# Reading a nanobody interface, mutant by mutant

Our target is a nuclear transport factor 2 family protein: MIKENDVVKWMEEFRNAWVNKDKDRVLSLFSETKNYYERPFKSATTKEEIQSYWNDIDNLTDITLDYEIYAIENDVACIHWVNKYTYQEKRYHLDGVFMIKFDEFKNCIEFRQWWFME

Our starting binder is a nanobody: QVQLVESGGGSVQAGGSLRLSCAASGQTYLLYAMGWFRQAPGKEREGVAALNTDYGITYYADSVKGRFTVSLDNAKNTVYLQMNSLKPEDTALYYCAATTSAFYVEDVFGAMSYWGQGTQVTVSA

The two are predicted to dock like this:
């Protein structure tokens, strides 16, 4: 079963990859992902489709991600996060929730998020 | 991968109308936004009109507000630009564009990752 340390490890790798704009590292975290929801109703199911959401990361600067694990039930983690970044001198601020389902090898197999941009 | 094919360009007299079409194919359900850009000779490419594919929220350049209308036919994965009250200064090569990204949603014109080949619009006096 997934434990808090497993989720923290995954989230720290994700946060570091995001902050350093390491697109290849971000995509490796989703290598086993069967369903990737950038937003509700629409699921990317291939590595190429998931990659398309991250193509513009190089346009961003000063990226931060803070998070708090609210719950772990069975193999699903519920995580509150706050993401900030700059594009063309404008500061963006996002607040959201991940629901991440893990397999027995601690890989993300389903990634869901809901978020709002202030 | 998403592919975009424009049609509907041509020549018209000032005051006339044209409707541009852009058919999207491939992984179209992943699209966040679609829209239109134009580039006149000697000028930089500029955003004209765009929409959010989920909710139909539209964005327009000030120079075309009230004259141009962008719309989406989800069943055909086709975005349209209805151009009314055309002026000679609307003469340009018009490009369809799209993105899967929402990183900077208030600057939707800056987010475009997929581009068509362009269709010429010429407006004569």
């Amino acid at each position: 079963m997934i434990k808090e340390n497993d989720v923290v490890k995954w989230m720290e790798e994700f946060r570091n990859a995001w902050v350093n704009k390491d697109k290849d590292r971000v995509l490796s975290l989703f290598s086993e992902t069967k369903n990737y929801y950038e937003r509700p109703f629409k699921s990317a199911t291939t590595k190429e489709e998931i990659q398309s959401y991250w193509n513009d990361i190089d346009n961003l600067t000063d990226i931060t991600l803070d998070y708090e694990i609210y719950a772990i039930e069975n193999d699903v983690a519920c995580i509150h996060w706050v993401n900030k970044y700059t594009y063309q001198e404008k500061r963006y601020h996002l607040d959201g929730v991940f629901m991440i389902k893990f397999d027995e090898f601690k890989n993300c197999i389903e990634f869901r998020q809901w978020w709002f941009m202030e | 991968q998403v592919q975009l094919v424009e049609s509907g360009g041509g020549s018209v007299q000032a005051g006339g109308s044209l409707r541009l079409s852009c058919a999207a194919s491939g992984q179209t359900y992943l699209l966040y936004a679609m829209g239109w850009f134009r580039q006149a000779p000697g000028k930089e490419r500029e955003g004209v009109a765009a929409l959010n594919t989920d909710y139909g929220i539209t964005y327009y350049a000030d120079s075309v507000k009230g004259r141009f209308t962008v719309s989406l036919d989800n069943a055909k994965n086709t975005v349209y630009l209805q151009m009314n009250s055309l002026k000679p200064e609307d003469t340009a090569l018009y490009y369809c564009a799209a993105t899967t990204s929402a990183f900077y949603v208030e600057d939707v014109f800056g987010a475009m990752s997929y581009w068509g080949q362009g269709t010429q619009v010429t407006v004569s006096a």

Let's walk around the site. The binder's CDR1 lies against target R39, S43, A44 and the helical residues E49 and Y53. In CDR2, binder D54 pairs with target R39 and K42. CDR3 sets F103 and Y104 against a largely hydrophobic region that includes target W18, I57, L60 and Y85, while its E106 pairs with target K90.

Nothing here has been assayed: the structures and all effects on binding are a model's predictions. Numbering runs sequentially along each chain and follows no antibody scheme. Each mutant is made from, and compared with, the best design so far, which we'll call the working design.

## 1. S101->N, V105->T, E106->D

We begin in CDR3 with S101->N, V105->T and E106->D, a set predicted to be strongly deleterious. Originally, S101 rests on target D56, V105 on target M117, and E106 forms a salt bridge with target K90. The mutant cannot be placed reliably, so we can't tell which contact suffers.

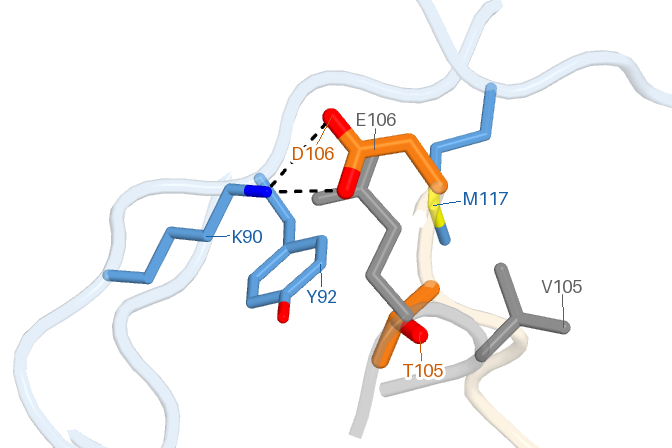
E106->D and V105->T near target K90, Y92 and M117, with old side chains gray, new ones orange and target residues blue. Dashes in these pictures mark polar contacts in a single prediction; some don't hold up in repeat predictions, and the text doesn't count them.

## 2. E106->D, G110->E

With E106->D and G110->E in CDR3, predicted affinity falls. Aspartate shortens the side chain reaching for target K90, and glutamate adds bulk and charge where glycine only grazes target Y87. Either could matter, but we have no dependable pose to judge from.

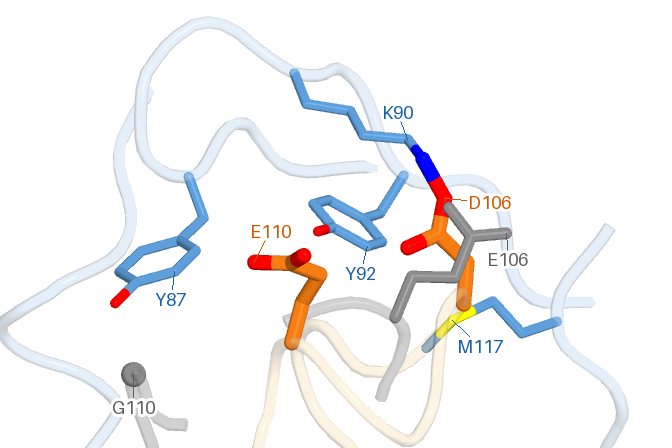
E106->D and G110->E with target Y87, K90, Y92 and M117.

## 3. F103->L, Y104->F

The CDR3 pair F103->L and Y104->F is far inferior by the score. F103 nestles among target W18, W54, I57, L60 and Y85, and Y104 hydrogen-bonds to target N59. Leucine may fill the space less well, and phenylalanine lacks tyrosine's hydroxyl, though the mutant's placement is too uncertain to confirm either explanation.

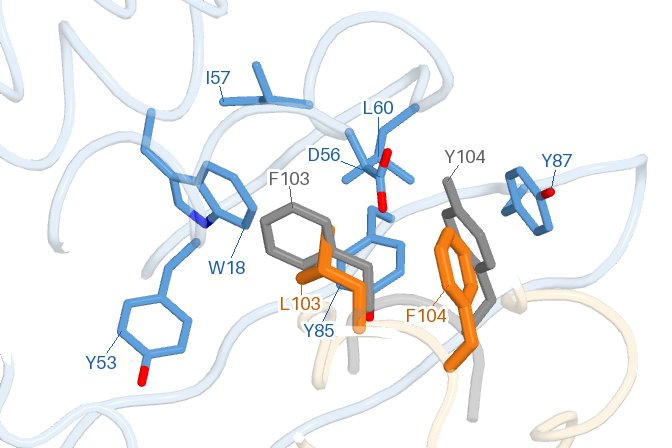
F103->L and Y104->F among target W18, I57, L60, Y85 and Y87.

## 4. L31->Y, A102->G

Combining L31->Y in CDR1 with A102->G in CDR3 is computed to be unfavorable. L31 makes a backbone hydrogen bond to target R39, and A102 leans on target W115. No clear pose emerges, but glycine removes a packing methyl group and may loosen the loop.

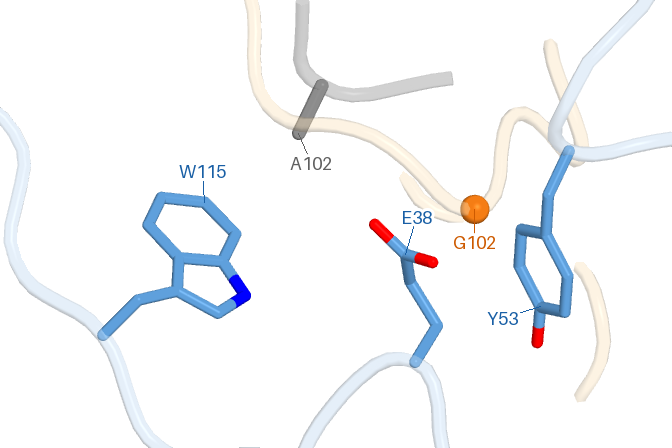
A102->G, laid onto the earlier design's pose, beside target E38, Y53 and W115.

## 5. L31->K, Y104->F

Now take L31->K and Y104->F: predicted affinity falls sharply. Lysine brings a positive charge near target R39, and phenylalanine could forfeit the hydrogen bond to target N59. Both are inferences from the old contacts, since the new ones are unresolved.

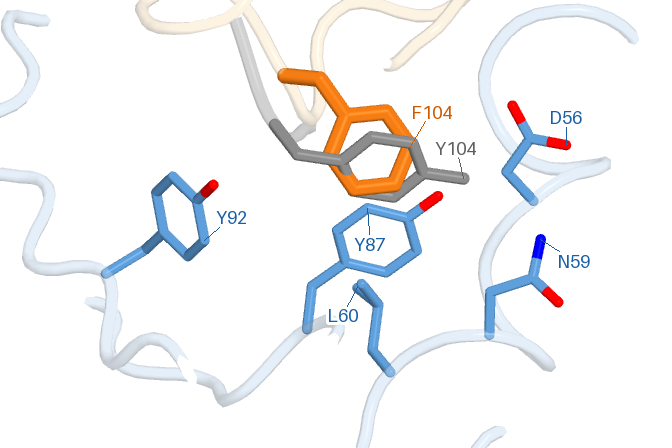
Y104->F with target N59, L60, Y87 and Y92.

## 6. S101->P, S113->L

In CDR3, S101->P with S113->L is predicted to be highly deleterious. Both serines meet target D56, S101 by packing and S113 through a hydrogen bond. Neither replacement offers that acid a hydroxyl, and proline constrains the backbone, which may be why no convincing complex appears.

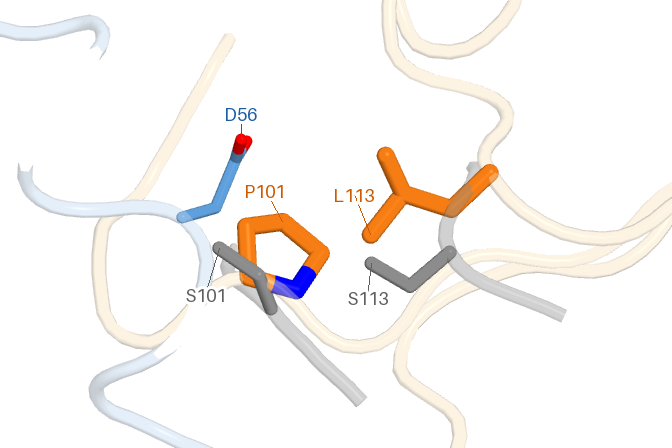
S101->P and S113->L beside target D56.

## 7. Y32->W, Y104->D

The mutant carrying Y32->W and Y104->D is much inferior by the score. Y32 in CDR1 lies against target R39, and Y104 against target L60, Y87 and Y92. A small acid seems a poor substitute for a ring among those hydrophobic neighbors, but without a reliable pose we can't exclude the tryptophan.

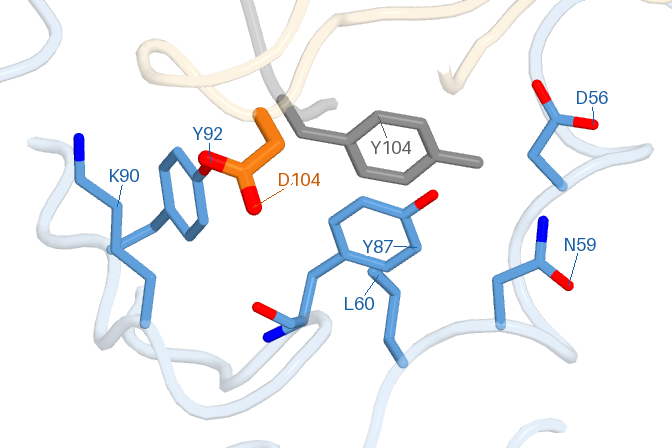
Y104->D, laid onto the earlier design's pose, near target D56, L60, Y87 and Y92.

## 8. T100->S, E106->V, D107->Y

Together, T100->S, E106->V and D107->Y in CDR3 are computed to be very unfavorable. T100 touches target S52 and hydrogen-bonds to its backbone, while D107 only skims target Y87, Q88 and Y92. Valine cannot reproduce E106's salt bridge to target K90, a plausible cost, although the new arrangement is uncertain. Our working design is still the start.

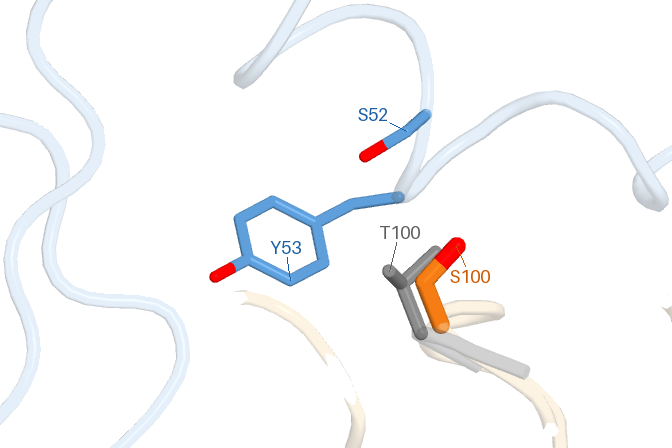
T100->S beside target S52 and Y53.

## 9. Y29->H, T100->V, F103->K

With Y29->H in CDR1, plus T100->V and F103->K in CDR3, predicted affinity rises. H29 keeps the hydrogen bond to target E49 but drops the one to target S43's backbone. V100 gives up threonine's hydrogen bond and sits against target S52 and Y53.

Now consider binder position 103. Its backbone still bonds to target Y85, but lysine leaves phenylalanine's packing partners, lies along target L94 and W115, and reaches target E38 with a salt bridge and Q113 with a hydrogen bond. A greasy stem with a charged tip may suit this mixed surface, though we can't credit one mutation alone. Elsewhere, binder L31 gains a backbone bond to target K42, and binder Y104 loses its bond to target N59. All three mutations go forward.

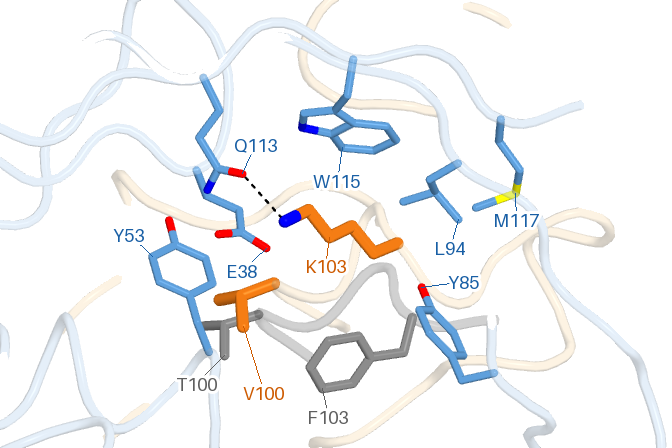
F103->K and T100->V with target E38, Y53, Y85, L94, Q113 and W115.

## 10. L30->T, K103->R

Pairing L30->T with K103->R is predicted to be deleterious. L30 in CDR1 fits against target K42, A44, E49 and Y53, a patch that a smaller, more polar threonine may cover poorly. Arginine preserves K103's charge but changes its shape. Lacking a trustworthy pose, we can't separate the effects.

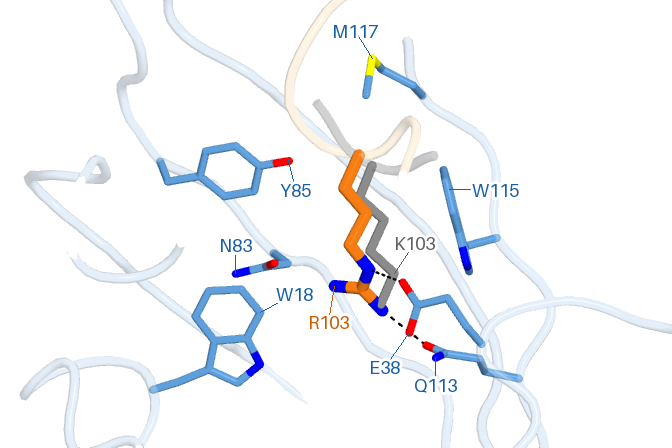
K103->R among target W18, E38, N83, Q113 and W115.

## 11. V105->T, E106->D

The combination of V105->T and E106->D is superior by the score. In the working design, V105 only brushes the target, whereas T105 settles against target Y87 and Y92 and hydrogen-bonds to Y92. D106 retains the salt bridge to target K90, also bonds to Y92, and touches target M117. Short polar groups seem well matched to that tyrosine, even though binder K103 loses its bridge to target E38.

We keep both. Recall that they were also in mutant 1, so their effect apparently depends on the surrounding sequence.

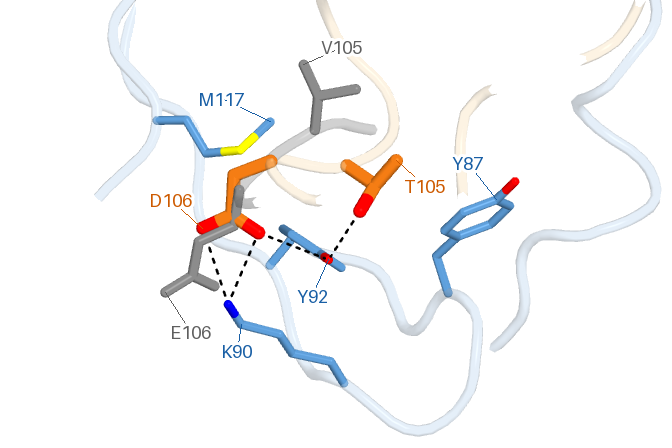
E106->D and V105->T with target Y87, K90, Y92 and M117.

## 12. H29->Q, D54->W, K103->N

One mutation in each CDR, H29->Q, D54->W and K103->N, makes predicted affinity fall steeply. Tryptophan cannot replace D54's salt bridges to target R39 and K42, and asparagine may be too short to follow lysine along target L94 and W115. Glutamine might preserve H29's bond to target E49, but the pose is too doubtful to say.

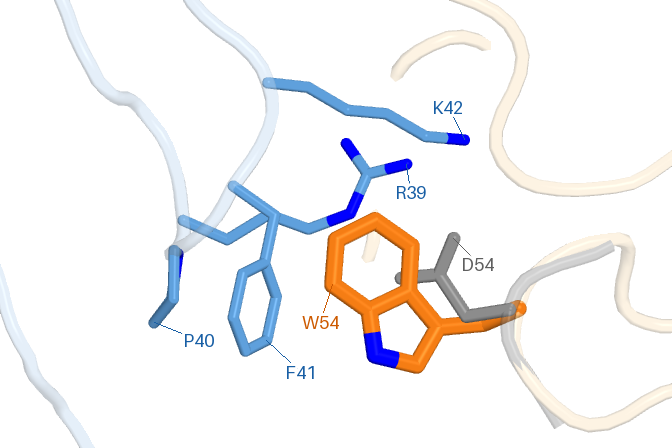
D54->W, laid onto the earlier design's pose, beside target R39, P40, F41 and K42.

## 13. S101->N, K103->R

Back in CDR3, S101->N with K103->R is computed to be favorable. Arginine keeps lysine's contacts with target Y85, L94 and W115, adds packing against target W18 and W81, and hydrogen-bonds to target N83 instead of Q113. Its flat, charged end plausibly suits the tryptophan rings. N101 just grazes target Y53 and D56, where serine had no lasting contact.

The contacts point to arginine, although it isn't tested alone, and they cast suspicion on L30->T in mutant 10. Both S101->N and K103->R join the working design.

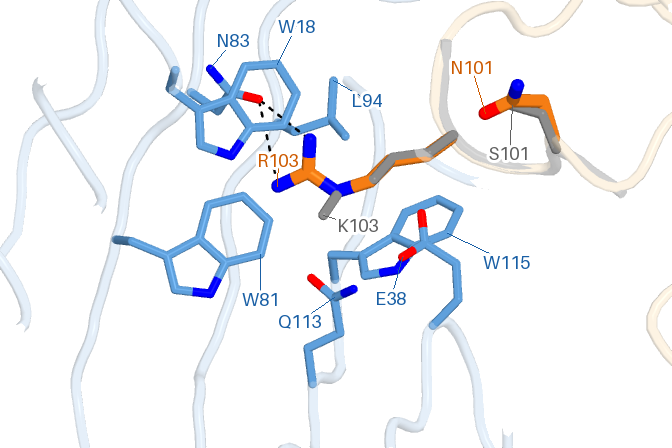
K103->R and S101->N with target W18, W81, N83, L94 and W115.

## 14. D54->P, V100->T

Next come D54->P and the reversion V100->T, together predicted to be severely deleterious. Proline loses the salt bridges to target R39 and K42 and finds no stable partner. T100 makes a backbone bond to target R39 in place of valine's packing against target S52 and Y53. Binder L30 and L31 also let go of target K42, and binder A102 of target W115, suggesting a wider disturbance.

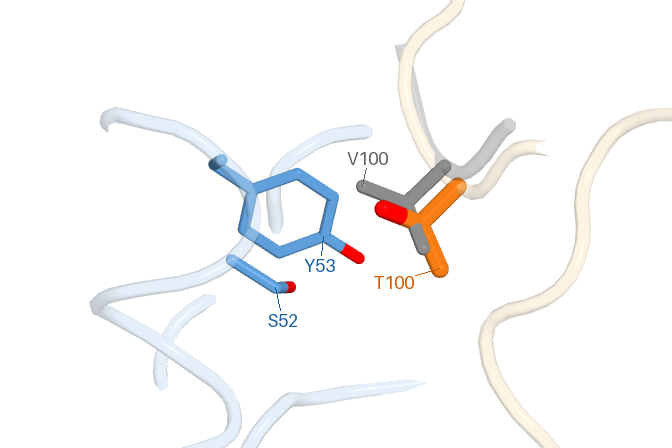
V100->T beside target S52 and Y53.

## 15. Y32->P, T105->R, D107->V

By the score, the trio Y32->P, T105->R and D107->V is far inferior. Proline removes the ring resting on target R39, and arginine may be too long for threonine's place by target Y87 and Y92. D107 has no persistent target contact to lose. With no credible pose, the cause stays open.

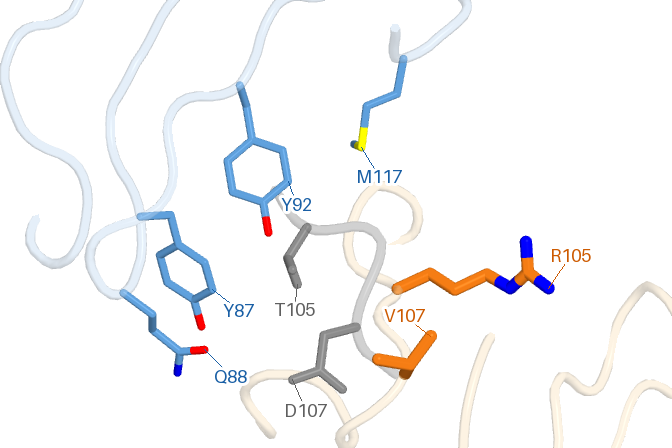
T105->R and D107->V, laid onto the earlier design's pose, near target Y87, Q88, Y92 and M117.

## 16. T53->K, D54->F

In CDR2, T53->K with D54->F is computed to be highly unfavorable. T53 lightly touches target K42, while K53 holds nothing. F54 lies against target R39 and F41, but the salt bridges disappear, along with binder L31's backbone bonds to target R39 and K42. Hydrophobic contact seems a poor exchange for charge pairing here.

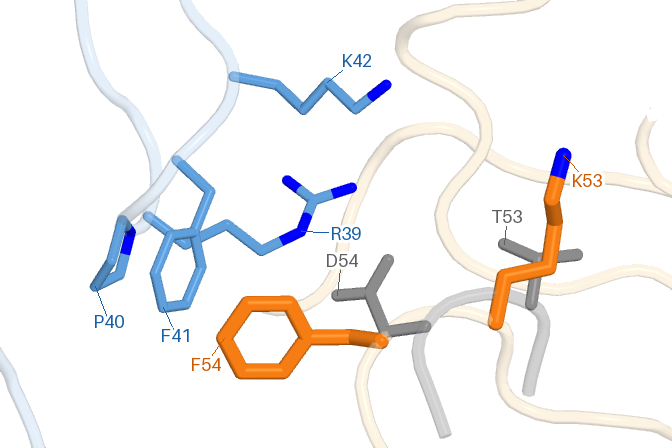
D54->F and T53->K with target R39, P40, F41 and K42.

## 17. Q27->R, L31->D, T105->Y

Predicted affinity falls a long way with Q27->R, L31->D and T105->Y. In CDR1, R27 still touches target E49, and D31 keeps the backbone bond to target R39 but not to K42. Y105 loses threonine's grip on target Y87 and Y92, perhaps because it is too bulky. Binder R103 gains a salt bridge to target E38 while leaving target W18 and W81, so that bridge does not rescue the mutant.

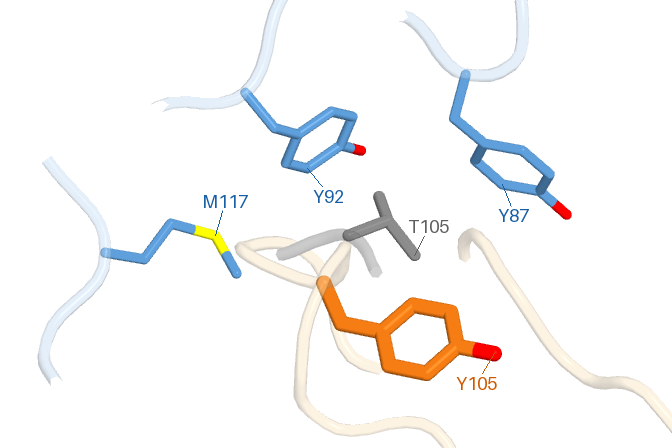
T105->Y near target Y87, Y92 and M117.

## 18. D54->E, R103->N, S113->I

The set D54->E, R103->N and S113->I is predicted to be strongly deleterious. Glutamate keeps the charge facing target R39 and K42 but adds length, and S113 has only a glancing contact with target D56. Losing arginine's reach to the target's tryptophans is a reasonable suspect, though no reliable pose supports it.

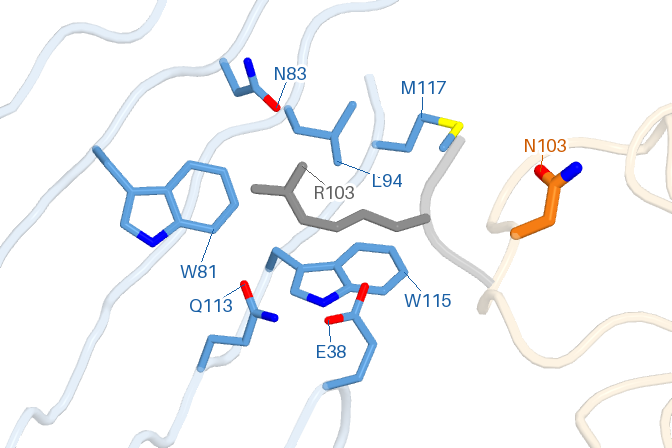
R103->N, laid onto the earlier design's pose, among target W81, N83, L94 and W115.

## What this target wants

Our best design is mutant 13, far superior to the start by the score and with a confidently predicted interface. Relative to the start, it carries Y29->H, T100->V, S101->N, F103->R, V105->T and E106->D.

Here is its sequence: QVQLVESGGGSVQAGGSLRLSCAASGQTHLLYAMGWFRQAPGKEREGVAALNTDYGITYYADSVKGRFTVSLDNAKNTVYLQMNSLKPEDTALYYCAATVNARYTDDVFGAMSYWGQGTQVTVSA

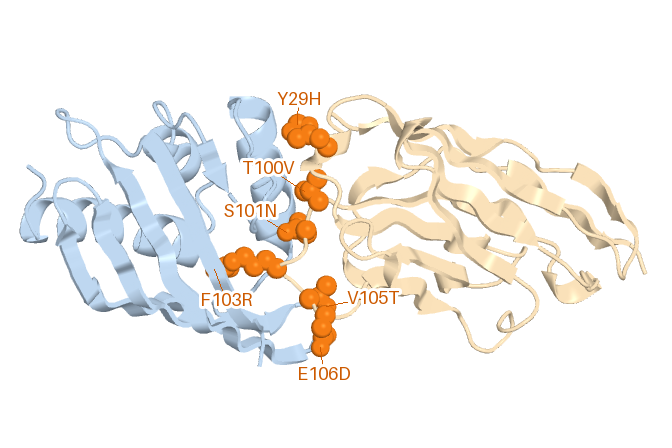
The whole final complex, with the target pale blue, the binder pale orange and side chains that differ from the start as orange spheres.

So what should you take away? Mutations always came in groups, so each preference is an inference. At binder position 103, the predictions favor a long, positively charged side chain, with arginine reaching target W18, W81, L94 and W115 and bonding to N83. Around it they favor valine at 100 against the target helix, alanine at 102 against target W115, and tyrosine at 104 against target I57 and L60. They also favor a small polar residue at 105 and a short acid at 106, both bonding to target Y92, with the acid paired to target K90.

In the other loops, they favor binder D54 facing target R39 and K42, supported by the packing of binder L30 and Y32 and the backbone of L31, with binder H29 bonding to target E49.

The changes to avoid, on these predictions, are replacing binder D54 or Y104, shortening 103 to leucine or asparagine, putting a bulky residue at 105, and introducing proline at 32, 54 or 101.